Side-chain swaps in a nanobody against a plasmid stabilization protein

The target is a plasmid stabilization system protein from Methanoregulaceae: MYQIRLSRRAEKDLAAIPREHRIHIEQRLEEFAAHPEARHDVVKVRDSPKVAPRYRMRIGEYRATFFIFRDILLIEIITIGKKKNFDY

The starting binder is a nanobody (VHH): QVQLQESGGGLVQPGGSLRLSCAASGFTFGDYLMYWVRQAPEKGLEWVSTINGRSDKTYYKDSVKGRFTVSRDNAKNTLYLQMNSLKPEDAAQYYCAKLQIFTSDSRGSRESRGQGTQVTVSS

Predicted starting complex, target first:
Amino acid sequence: MYQIRLSRRAEKDLAAIPREHRIHIEQRLEEFAAHPEARHDVVKVRDSPKVAPRYRMRIGEYRATFFIFRDILLIEIITIGKKKNFDY
Amino acid sequence: QVQLQESGGGLVQPGGSLRLSCAASGFTFGDYLMYWVRQAPEKGLEWVSTINGRSDKTYYKDSVKGRFTVSRDNAKNTLYLQMNSLKPEDAAQYYCAKLQIFTSDSRGSRESRGQGTQVTVSS
Repeated sequence: MYQIRLSRRAEKDLAAIPREHRIHIEQRLEEFAAHPEARHDVVKVRDSPKVAPRYRMRIGEYRATFFIFRDILLIEIITIGKKKNFDY
Repeated sequence: QVQLQESGGGLVQPGGSLRLSCAASGFTFGDYLMYWVRQAPEKGLEWVSTINGRSDKTYYKDSVKGRFTVSRDNAKNTLYLQMNSLKPEDAAQYYCAKLQIFTSDSRGSRESRGQGTQVTVSS
């Protein structure tokens, strides 16, 4: 079973999210950490480095990006936020 | 303060049944995934079962599938483990647990758990 650790950026991101949504995000991350073999809305981020792939989970309107360190059973959350159309 | 109190353990014969309970307080119980772990004498903690807050996802260690059923009553802040067809290898101290998410500064334990309840199966 994996541990979950928030990066300093992810801590700041969560603090800005209303409590109800924070709880939902935490629940989805806990489910993934406890049972990564089950089906989740997780994809590998395209263009991530091959040696350090990043993953993204969709949680309602929010996205969480993270690393998975399988050898030490650690999931490190990097960012949490709503999808934005910055490309337009 | 998260508090967890296990109960319902005891002595049973092989093939018998027990129902464990875990009373929870100090957090909004229905918002969180809960799980059962167990520890036999001189052995490490072993994961047994998991249930999410809505009770629509449950998970079991392969050796207990079909014999154990995890459930919860969010109105009563109580987690349950129904154990049927008990075997000598199921004898252990059983704990309920809540996973916690850690910050880089806190580096604490990954879980809160109670004092446990003993299950003994006579061979």

The nanobody's CDR3 loop pairs with a target strand at Ile4 and Leu6 and reaches the target's helical Glu11. CDR1, CDR2 and framework residue Trp47 cover the target's largely helical stretch from Ile23 to Ala38. Numbering is sequential along each chain, and residues are the binder's unless assigned to the target. Every structure and binding verdict here is a prediction from a modelled interface, not a measurement.

1. Q: What comes of swapping phenylalanine 102 to glutamine in CDR3?
A: Computed binding goes up sharply, and this becomes the working design. Both residues form backbone hydrogen bonds with target Ile4 and Leu6, but glutamine also rests against target Arg5, whose surroundings may suit a polar side chain. Leu99 gains contact with target Met1, while Ser104 loses its backbone bond to target Leu6.

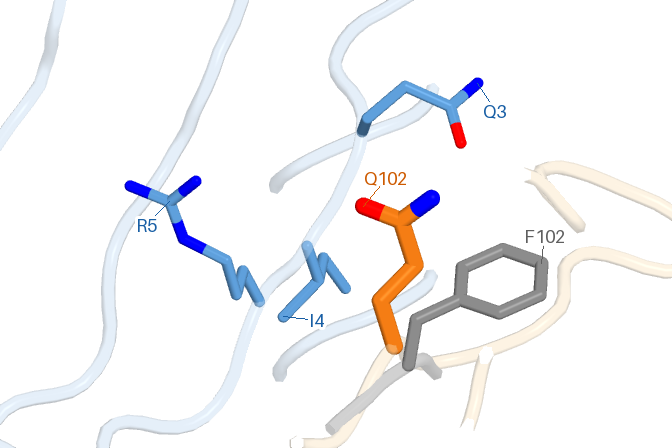
Phenylalanine 102 to glutamine, with the old side chain gray, the new one orange, and target Gln3, Ile4 and Arg5 blue. The close-ups each come from a single predicted structure, whose polar contacts are dashed; some don't hold up in repeat predictions, and the text doesn't count them.

2. Q: How about threonine 28 to glutamate in CDR1, with threonine 103 to tyrosine in CDR3?
A: The pair is far inferior by the score. Position 28 gives up only a faint contact with target Arg19. Tyr103 keeps threonine's contacts with target Leu6 and Glu11 and adds a hydrogen bond to target Glu26, but Leu99 leaves target Met1 and Glu30. Accommodating the ring may disturb the loop.

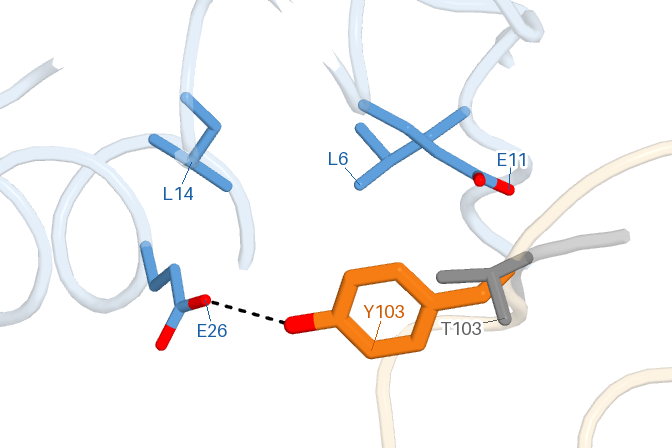
Threonine 103 to tyrosine, beside target Leu6, Glu11, Leu14 and Glu26.

3. Q: What if CDR3 takes leucine 99 to valine and glutamine 102 to phenylalanine?
A: Together they are predicted to be harmless, without real gain, so the working design stays. The shorter Val99 only grazes target Met1 and Glu30. The binder shifts, and Phe102 trades strand pairing for packing against target Ile4, Leu6, Glu26 and Leu29. Tyr35 gains a hydrogen bond to target Glu30 as Lys57 loses its salt bridge to target Glu31, so gains and losses may cancel.

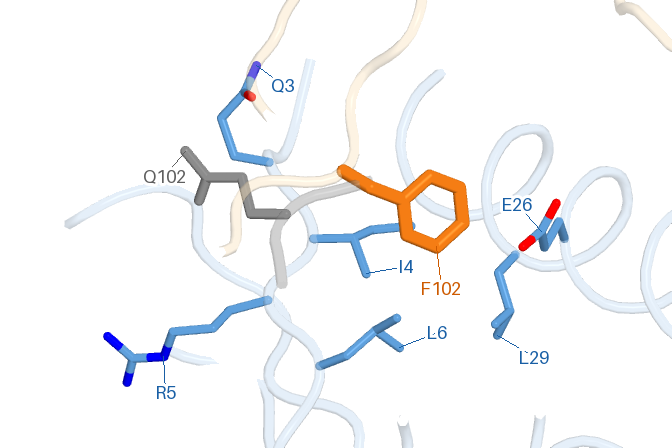
Glutamine 102 to phenylalanine, among target Ile4, Arg5, Leu6, Glu26 and Leu29.

4. Q: What follows from tyrosine 35 to glycine in CDR1 and arginine 110 to tyrosine in CDR3?
A: Computed binding goes down steeply. In the working design, Tyr35 lies against target Met1 and Arg110 against target Gln3. The variant cannot be placed reliably. Removing the ring could leave a cavity, but either swap may be responsible.

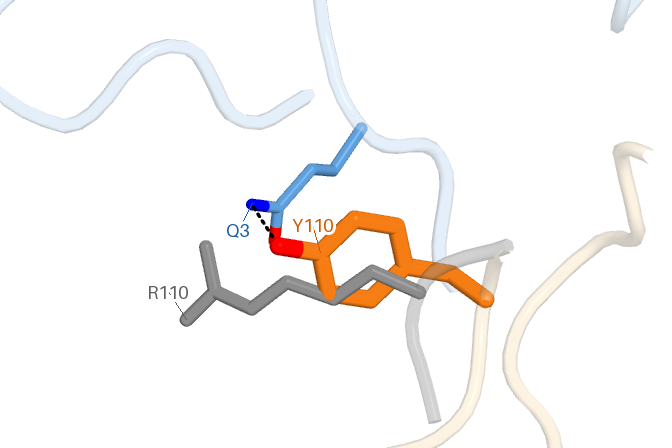
Arginine 110 to tyrosine, with target Gln3.

5. Q: How does isoleucine 101 to leucine fare in CDR3?
A: It is predicted to be very harmful. Ile101 bridges the target's strand, at Ile4 and Leu6, and its helix, at Glu26 and Glu30. Leucine retains only target Ile4 and Glu26, and neighbouring contacts rearrange. Since the two side chains are equal in size, the position of the branch probably matters.

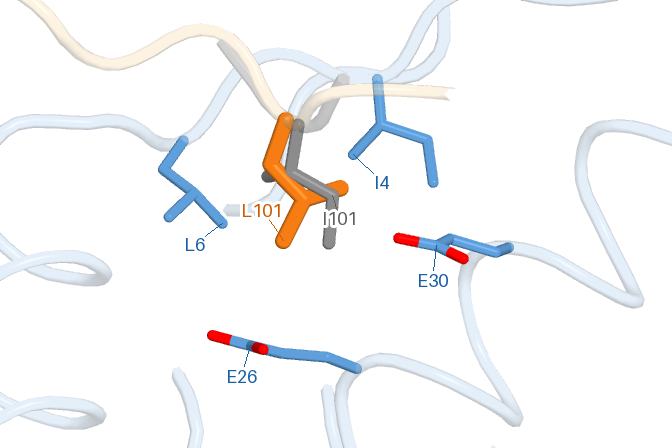
Isoleucine 101 to leucine, among target Ile4, Leu6, Glu26 and Glu30.

6. Q: What does serine 104 to lysine do in CDR3?
A: By the score, the variant is far inferior. Serine hydrogen-bonds to target Glu11 through both backbone and side chain, whereas lysine merely brushes that residue and its neighbours. An opposite charge apparently cannot replace a short, well-placed hydroxyl.

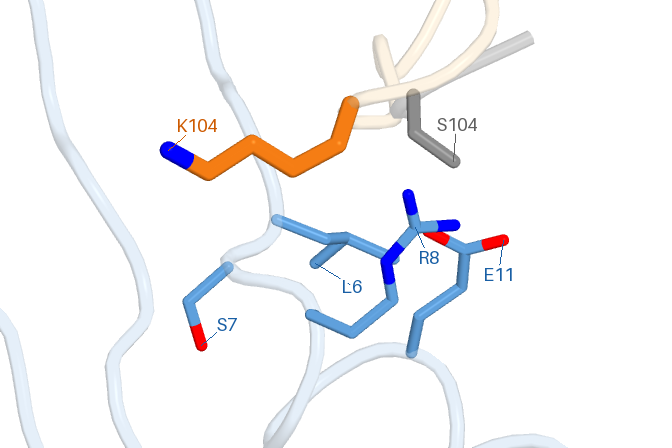
Serine 104 to lysine, near target Leu6, Ser7, Arg8 and Glu11.

7. Q: What about asparagine 52 to serine in CDR2, with glutamine 102 to phenylalanine?
A: Computed binding goes down a long way. Ser52 loses a light touch on target Glu31. Phe102 keeps the strand pairing and lies against target Gln3 and Arg5. Elsewhere, Leu33 moves from target Ala34 to Glu30, and Lys57 nears target Arg28. That meeting of positive charges may contribute.

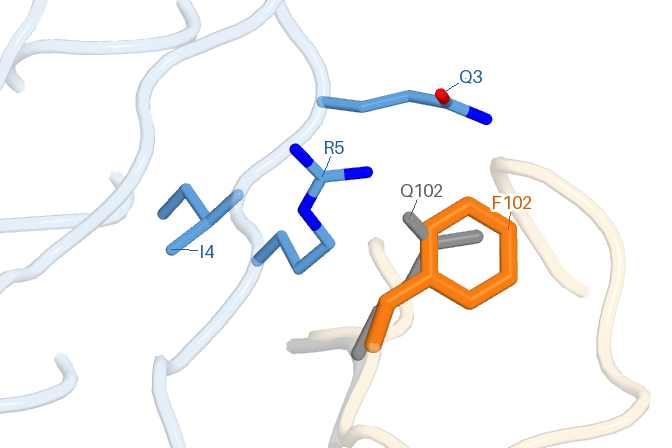
Glutamine 102 to phenylalanine, alongside target Gln3, Ile4 and Arg5.

8. Q: What happens when CDR2 takes threonine 50 to tyrosine and tyrosine 59 to lysine?
A: The combination is predicted to be very harmful, and no dependable bound arrangement emerges. Thr50 hydrogen-bonds to target His35 in the working design, while Tyr59 covers target His35 and Ala38. Adding bulk at one position and charge at the other plausibly spoils this fit.

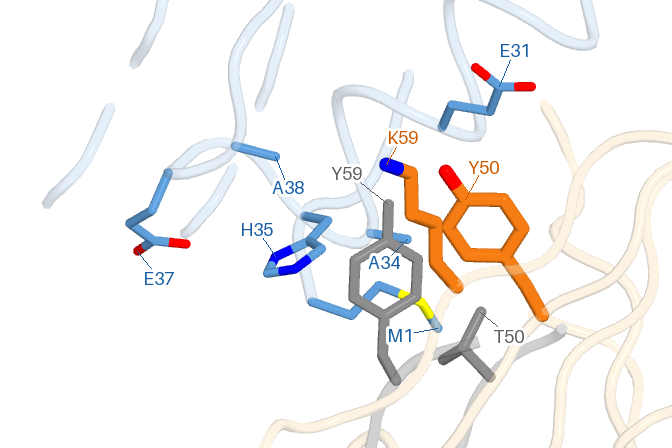
Threonine 50 to tyrosine and tyrosine 59 to lysine, with target Glu31, Ala34, His35 and Ala38.

9. Q: How do glutamine 102 to aspartate and arginine 110 to histidine fare in CDR3?
A: They are far inferior by the score. The original residues lean on target Arg5 and Gln3, respectively. Aspartate might seem a natural partner for arginine, but the modelled complex is too uncertain to show a salt bridge or explain the loss.

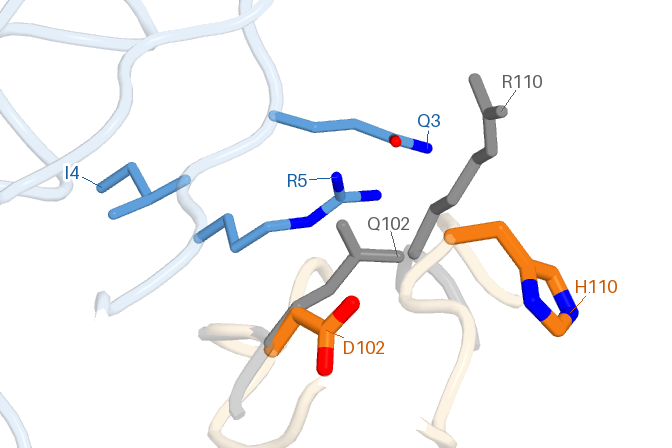
Glutamine 102 to aspartate and arginine 110 to histidine, with target Gln3, Ile4 and Arg5.

10. Q: What comes of tyrosine 35 to leucine in CDR1 and threonine 50 to valine in CDR2?
A: Computed binding goes down sharply, leaving the binder's placement uncertain. Valine resembles threonine in shape but lacks the hydroxyl for bonding to target His35, and leucine replaces the ring that meets target Met1. Either loss could matter.

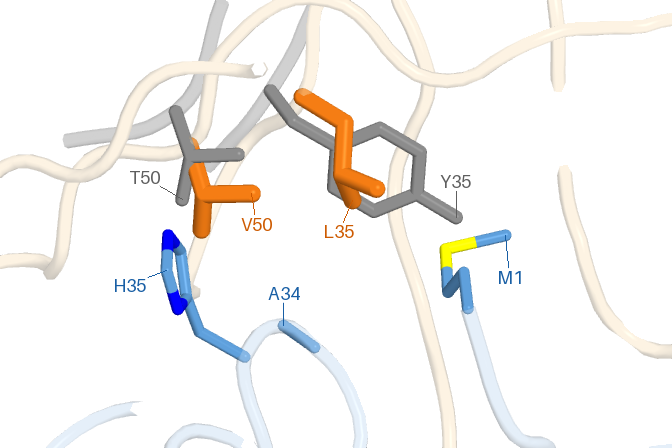
Tyrosine 35 to leucine and threonine 50 to valine, with target Met1, Ala34 and His35.

11. Q: What about aspartate 31 to asparagine in CDR1 and glutamate 111 to aspartate in CDR3?
A: The pair is predicted to be helpful, and both join the working design. Asn31 preserves the packing against target Ile23 and the backbone hydrogen bond to target Gln27, while Asp111 just reaches target Met1. Arg107 gains a hydrogen bond to the backbone of target Leu6, and Arg110 leaves target Gln3. Shedding negative charge near an acidic helix may help, though neither swap is tested alone.

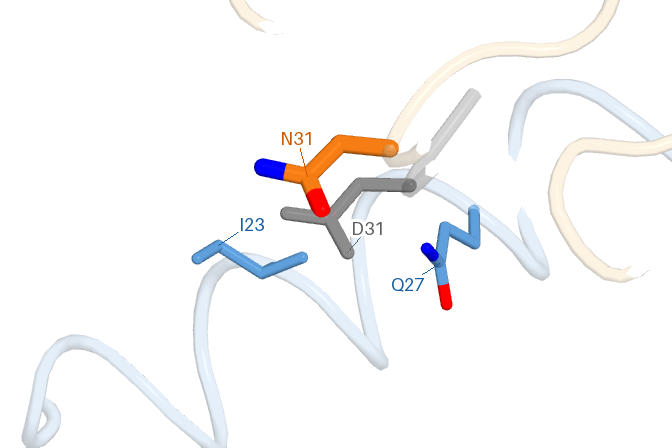
Aspartate 31 to asparagine, beside target Ile23 and Gln27.

12. Q: What does threonine 50 to histidine do in CDR2?
A: It is predicted to be very harmful. His50 touches target Ala34 instead of bonding to target His35. Trp47 also loses target His35, and Tyr59 loses target Ala38, suggesting that the larger side chain pries this patch apart.

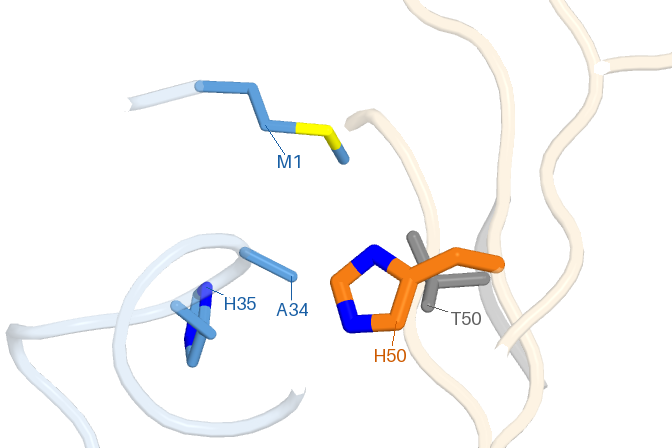
Threonine 50 to histidine, near target Met1, Ala34 and His35.

13. Q: What if CDR1 takes asparagine 31 to leucine and leucine 33 to aspartate?
A: The result is far inferior by the score, with no trustworthy placement. In the working design, Asn31 meets target Ile23 and Gln27, and Leu33 lies across target Glu30, Glu31 and Ala34. Those glutamates would probably repel Asp33, although Leu31 may share the blame.

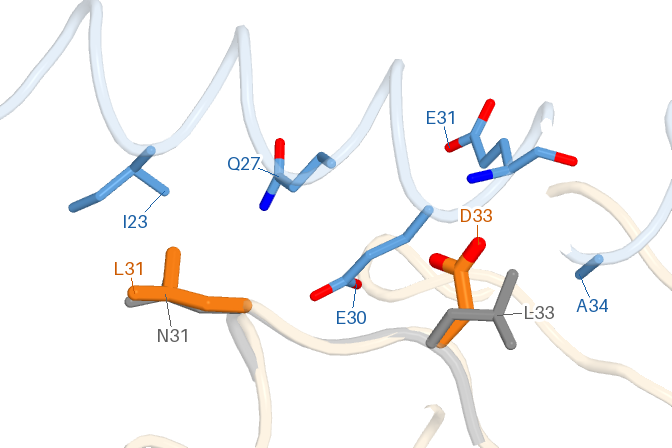
Asparagine 31 to leucine and leucine 33 to aspartate, overlaid on the working design's pose, with target Ile23, Gln27, Glu30, Glu31 and Ala34.

14. Q: How does glutamine 102 to phenylalanine fare on its own?
A: Computed binding goes down. Strand pairing survives, but the side chain contacts target Gln3 instead of Arg5, and Arg107 loses target Arg5 and Leu6. As in trial 1, glutamine seems the better fit beside this strand.

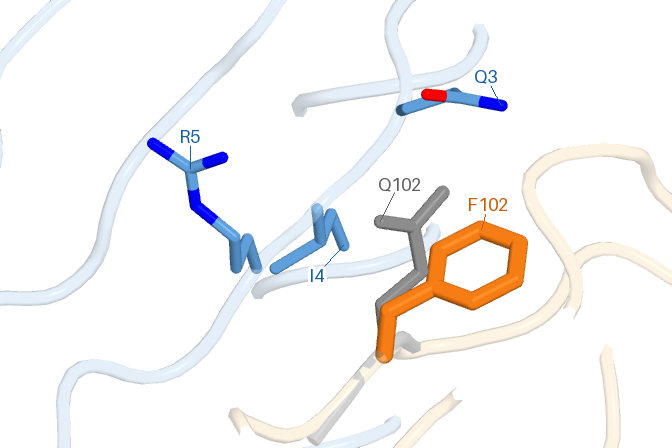
Glutamine 102 to phenylalanine, next to target Gln3, Ile4 and Arg5.

15. Q: What follows from glycine 30 to histidine and tyrosine 35 to isoleucine, both in CDR1?
A: These swaps are predicted to be harmful. His30 loses glycine's glancing contact with target Gln27, while Ile35 still meets target Met1. Farther away, Arg107 lets go of target Arg5 and Leu6. Contacts at the swapped positions explain little.

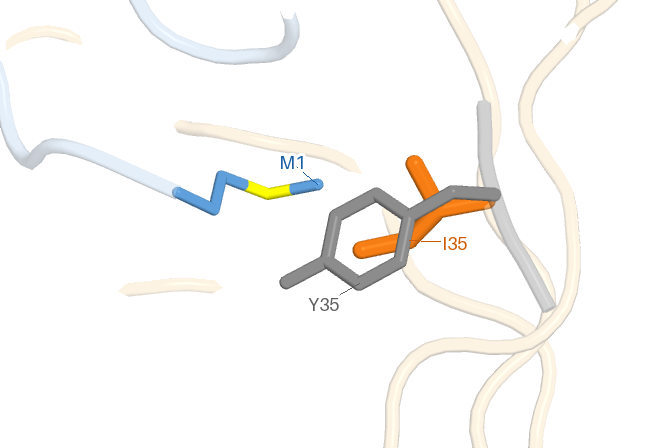
Tyrosine 35 to isoleucine, beside target Met1.

16. Q: What about asparagine 52 to proline in CDR2 and arginine 107 to proline in CDR3?
A: This variant is superior by the score and becomes the working design. Pro52 still touches target Glu31, and Tyr59 takes over hydrogen bonding to it. Pro107 gives up arginine's contacts, which also removes a positive charge from beside target Arg5. Less repulsion or stiffer loops could explain the gain, but the two swaps' contributions cannot be separated.

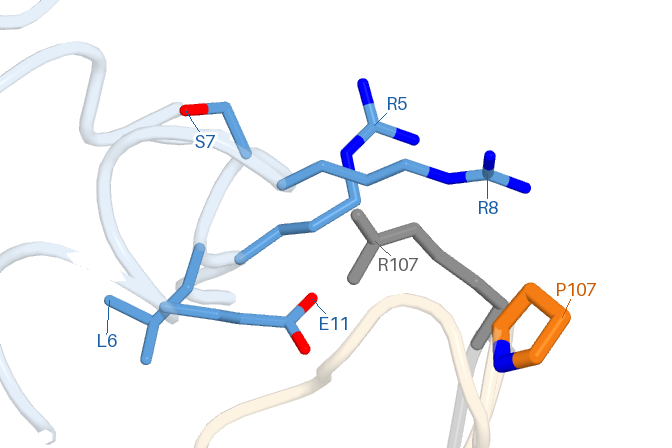
Arginine 107 to proline, with target Arg5, Leu6, Ser7, Arg8 and Glu11.

17. Q: How do leucine 33 to valine in CDR1 and threonine 50 to glutamate in CDR2 fare?
A: Computed binding goes down greatly, and the complex has no reliable geometry. Valine may fall short of leucine's contacts with target Glu30 and Ala34, while glutamate may be too long for threonine's place by target His35.

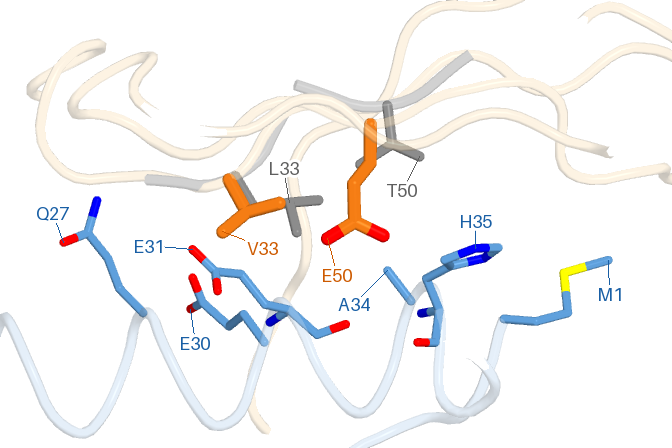
Leucine 33 to valine and threonine 50 to glutamate, with target Glu30, Glu31, Ala34 and His35.

18. Q: What does threonine 103 to tyrosine do alone in CDR3?
A: It is inferior by the score. Tyrosine keeps the contact with target Glu11, reaches target Leu6 and hydrogen-bonds to target Glu26, but Pro52 leaves target Glu31. As in trial 2, a local gain accompanies a loss elsewhere, perhaps because the ring nudges the binder.

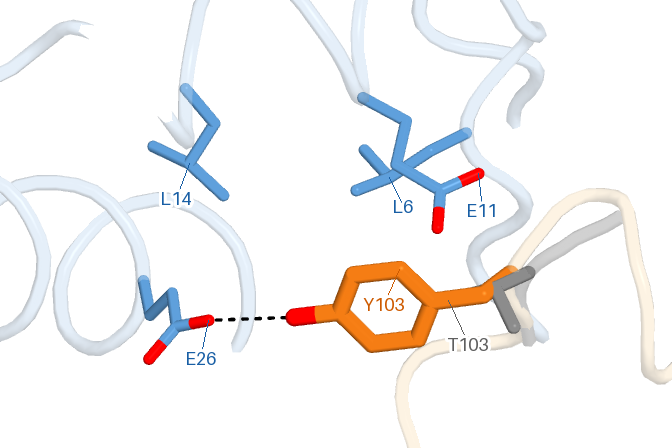
Threonine 103 to tyrosine, among target Leu6, Glu11, Leu14 and Glu26.

The best design overall comes from trial 16 and is far superior to the start by the score, with a confidently modelled interface. It carries Asn31, Pro52, Gln102, Pro107 and Asp111: QVQLQESGGGLVQPGGSLRLSCAASGFTFGNYLMYWVRQAPEKGLEWVSTIPGRSDKTYYKDSVKGRFTVSRDNAKNTLYLQMNSLKPEDAAQYYCAKLQIQTSDSPGSRDSRGQGTQVTVSS

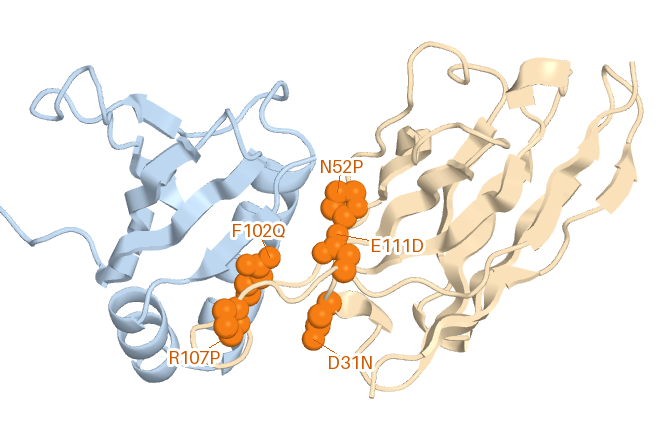
The final complex, with the target pale blue, the binder pale orange and side chains that differ from the start as orange spheres.

Along the target's strand, the predictions favor backbone pairing with its Ile4 and Leu6, with glutamine at binder position 102 lying against target Arg5. They favor isoleucine at 101 to bridge strand and helix, and small hydroxyl-bearing residues at 103 and 104 facing target Glu11.

Along the target's helix and following loop, they favor keeping Leu33 against target Glu30 and Ala34, and a small hydrogen-bonding Thr50 at target His35, flanked by aromatic Trp47 and Tyr59. Tyr35 stays on target Met1, though it and Leu33 are only ever changed alongside another residue. Asn31 with Asp111, and Pro52 with Pro107, are likewise supported only as pairs.

The predictions argue against bulk at 50 or 103, leucine at 101 and lysine at 104, and more tentatively against like charges beside the target's glutamates or arginines. An added contact raises no expectation of better binding unless the rest of the interface holds.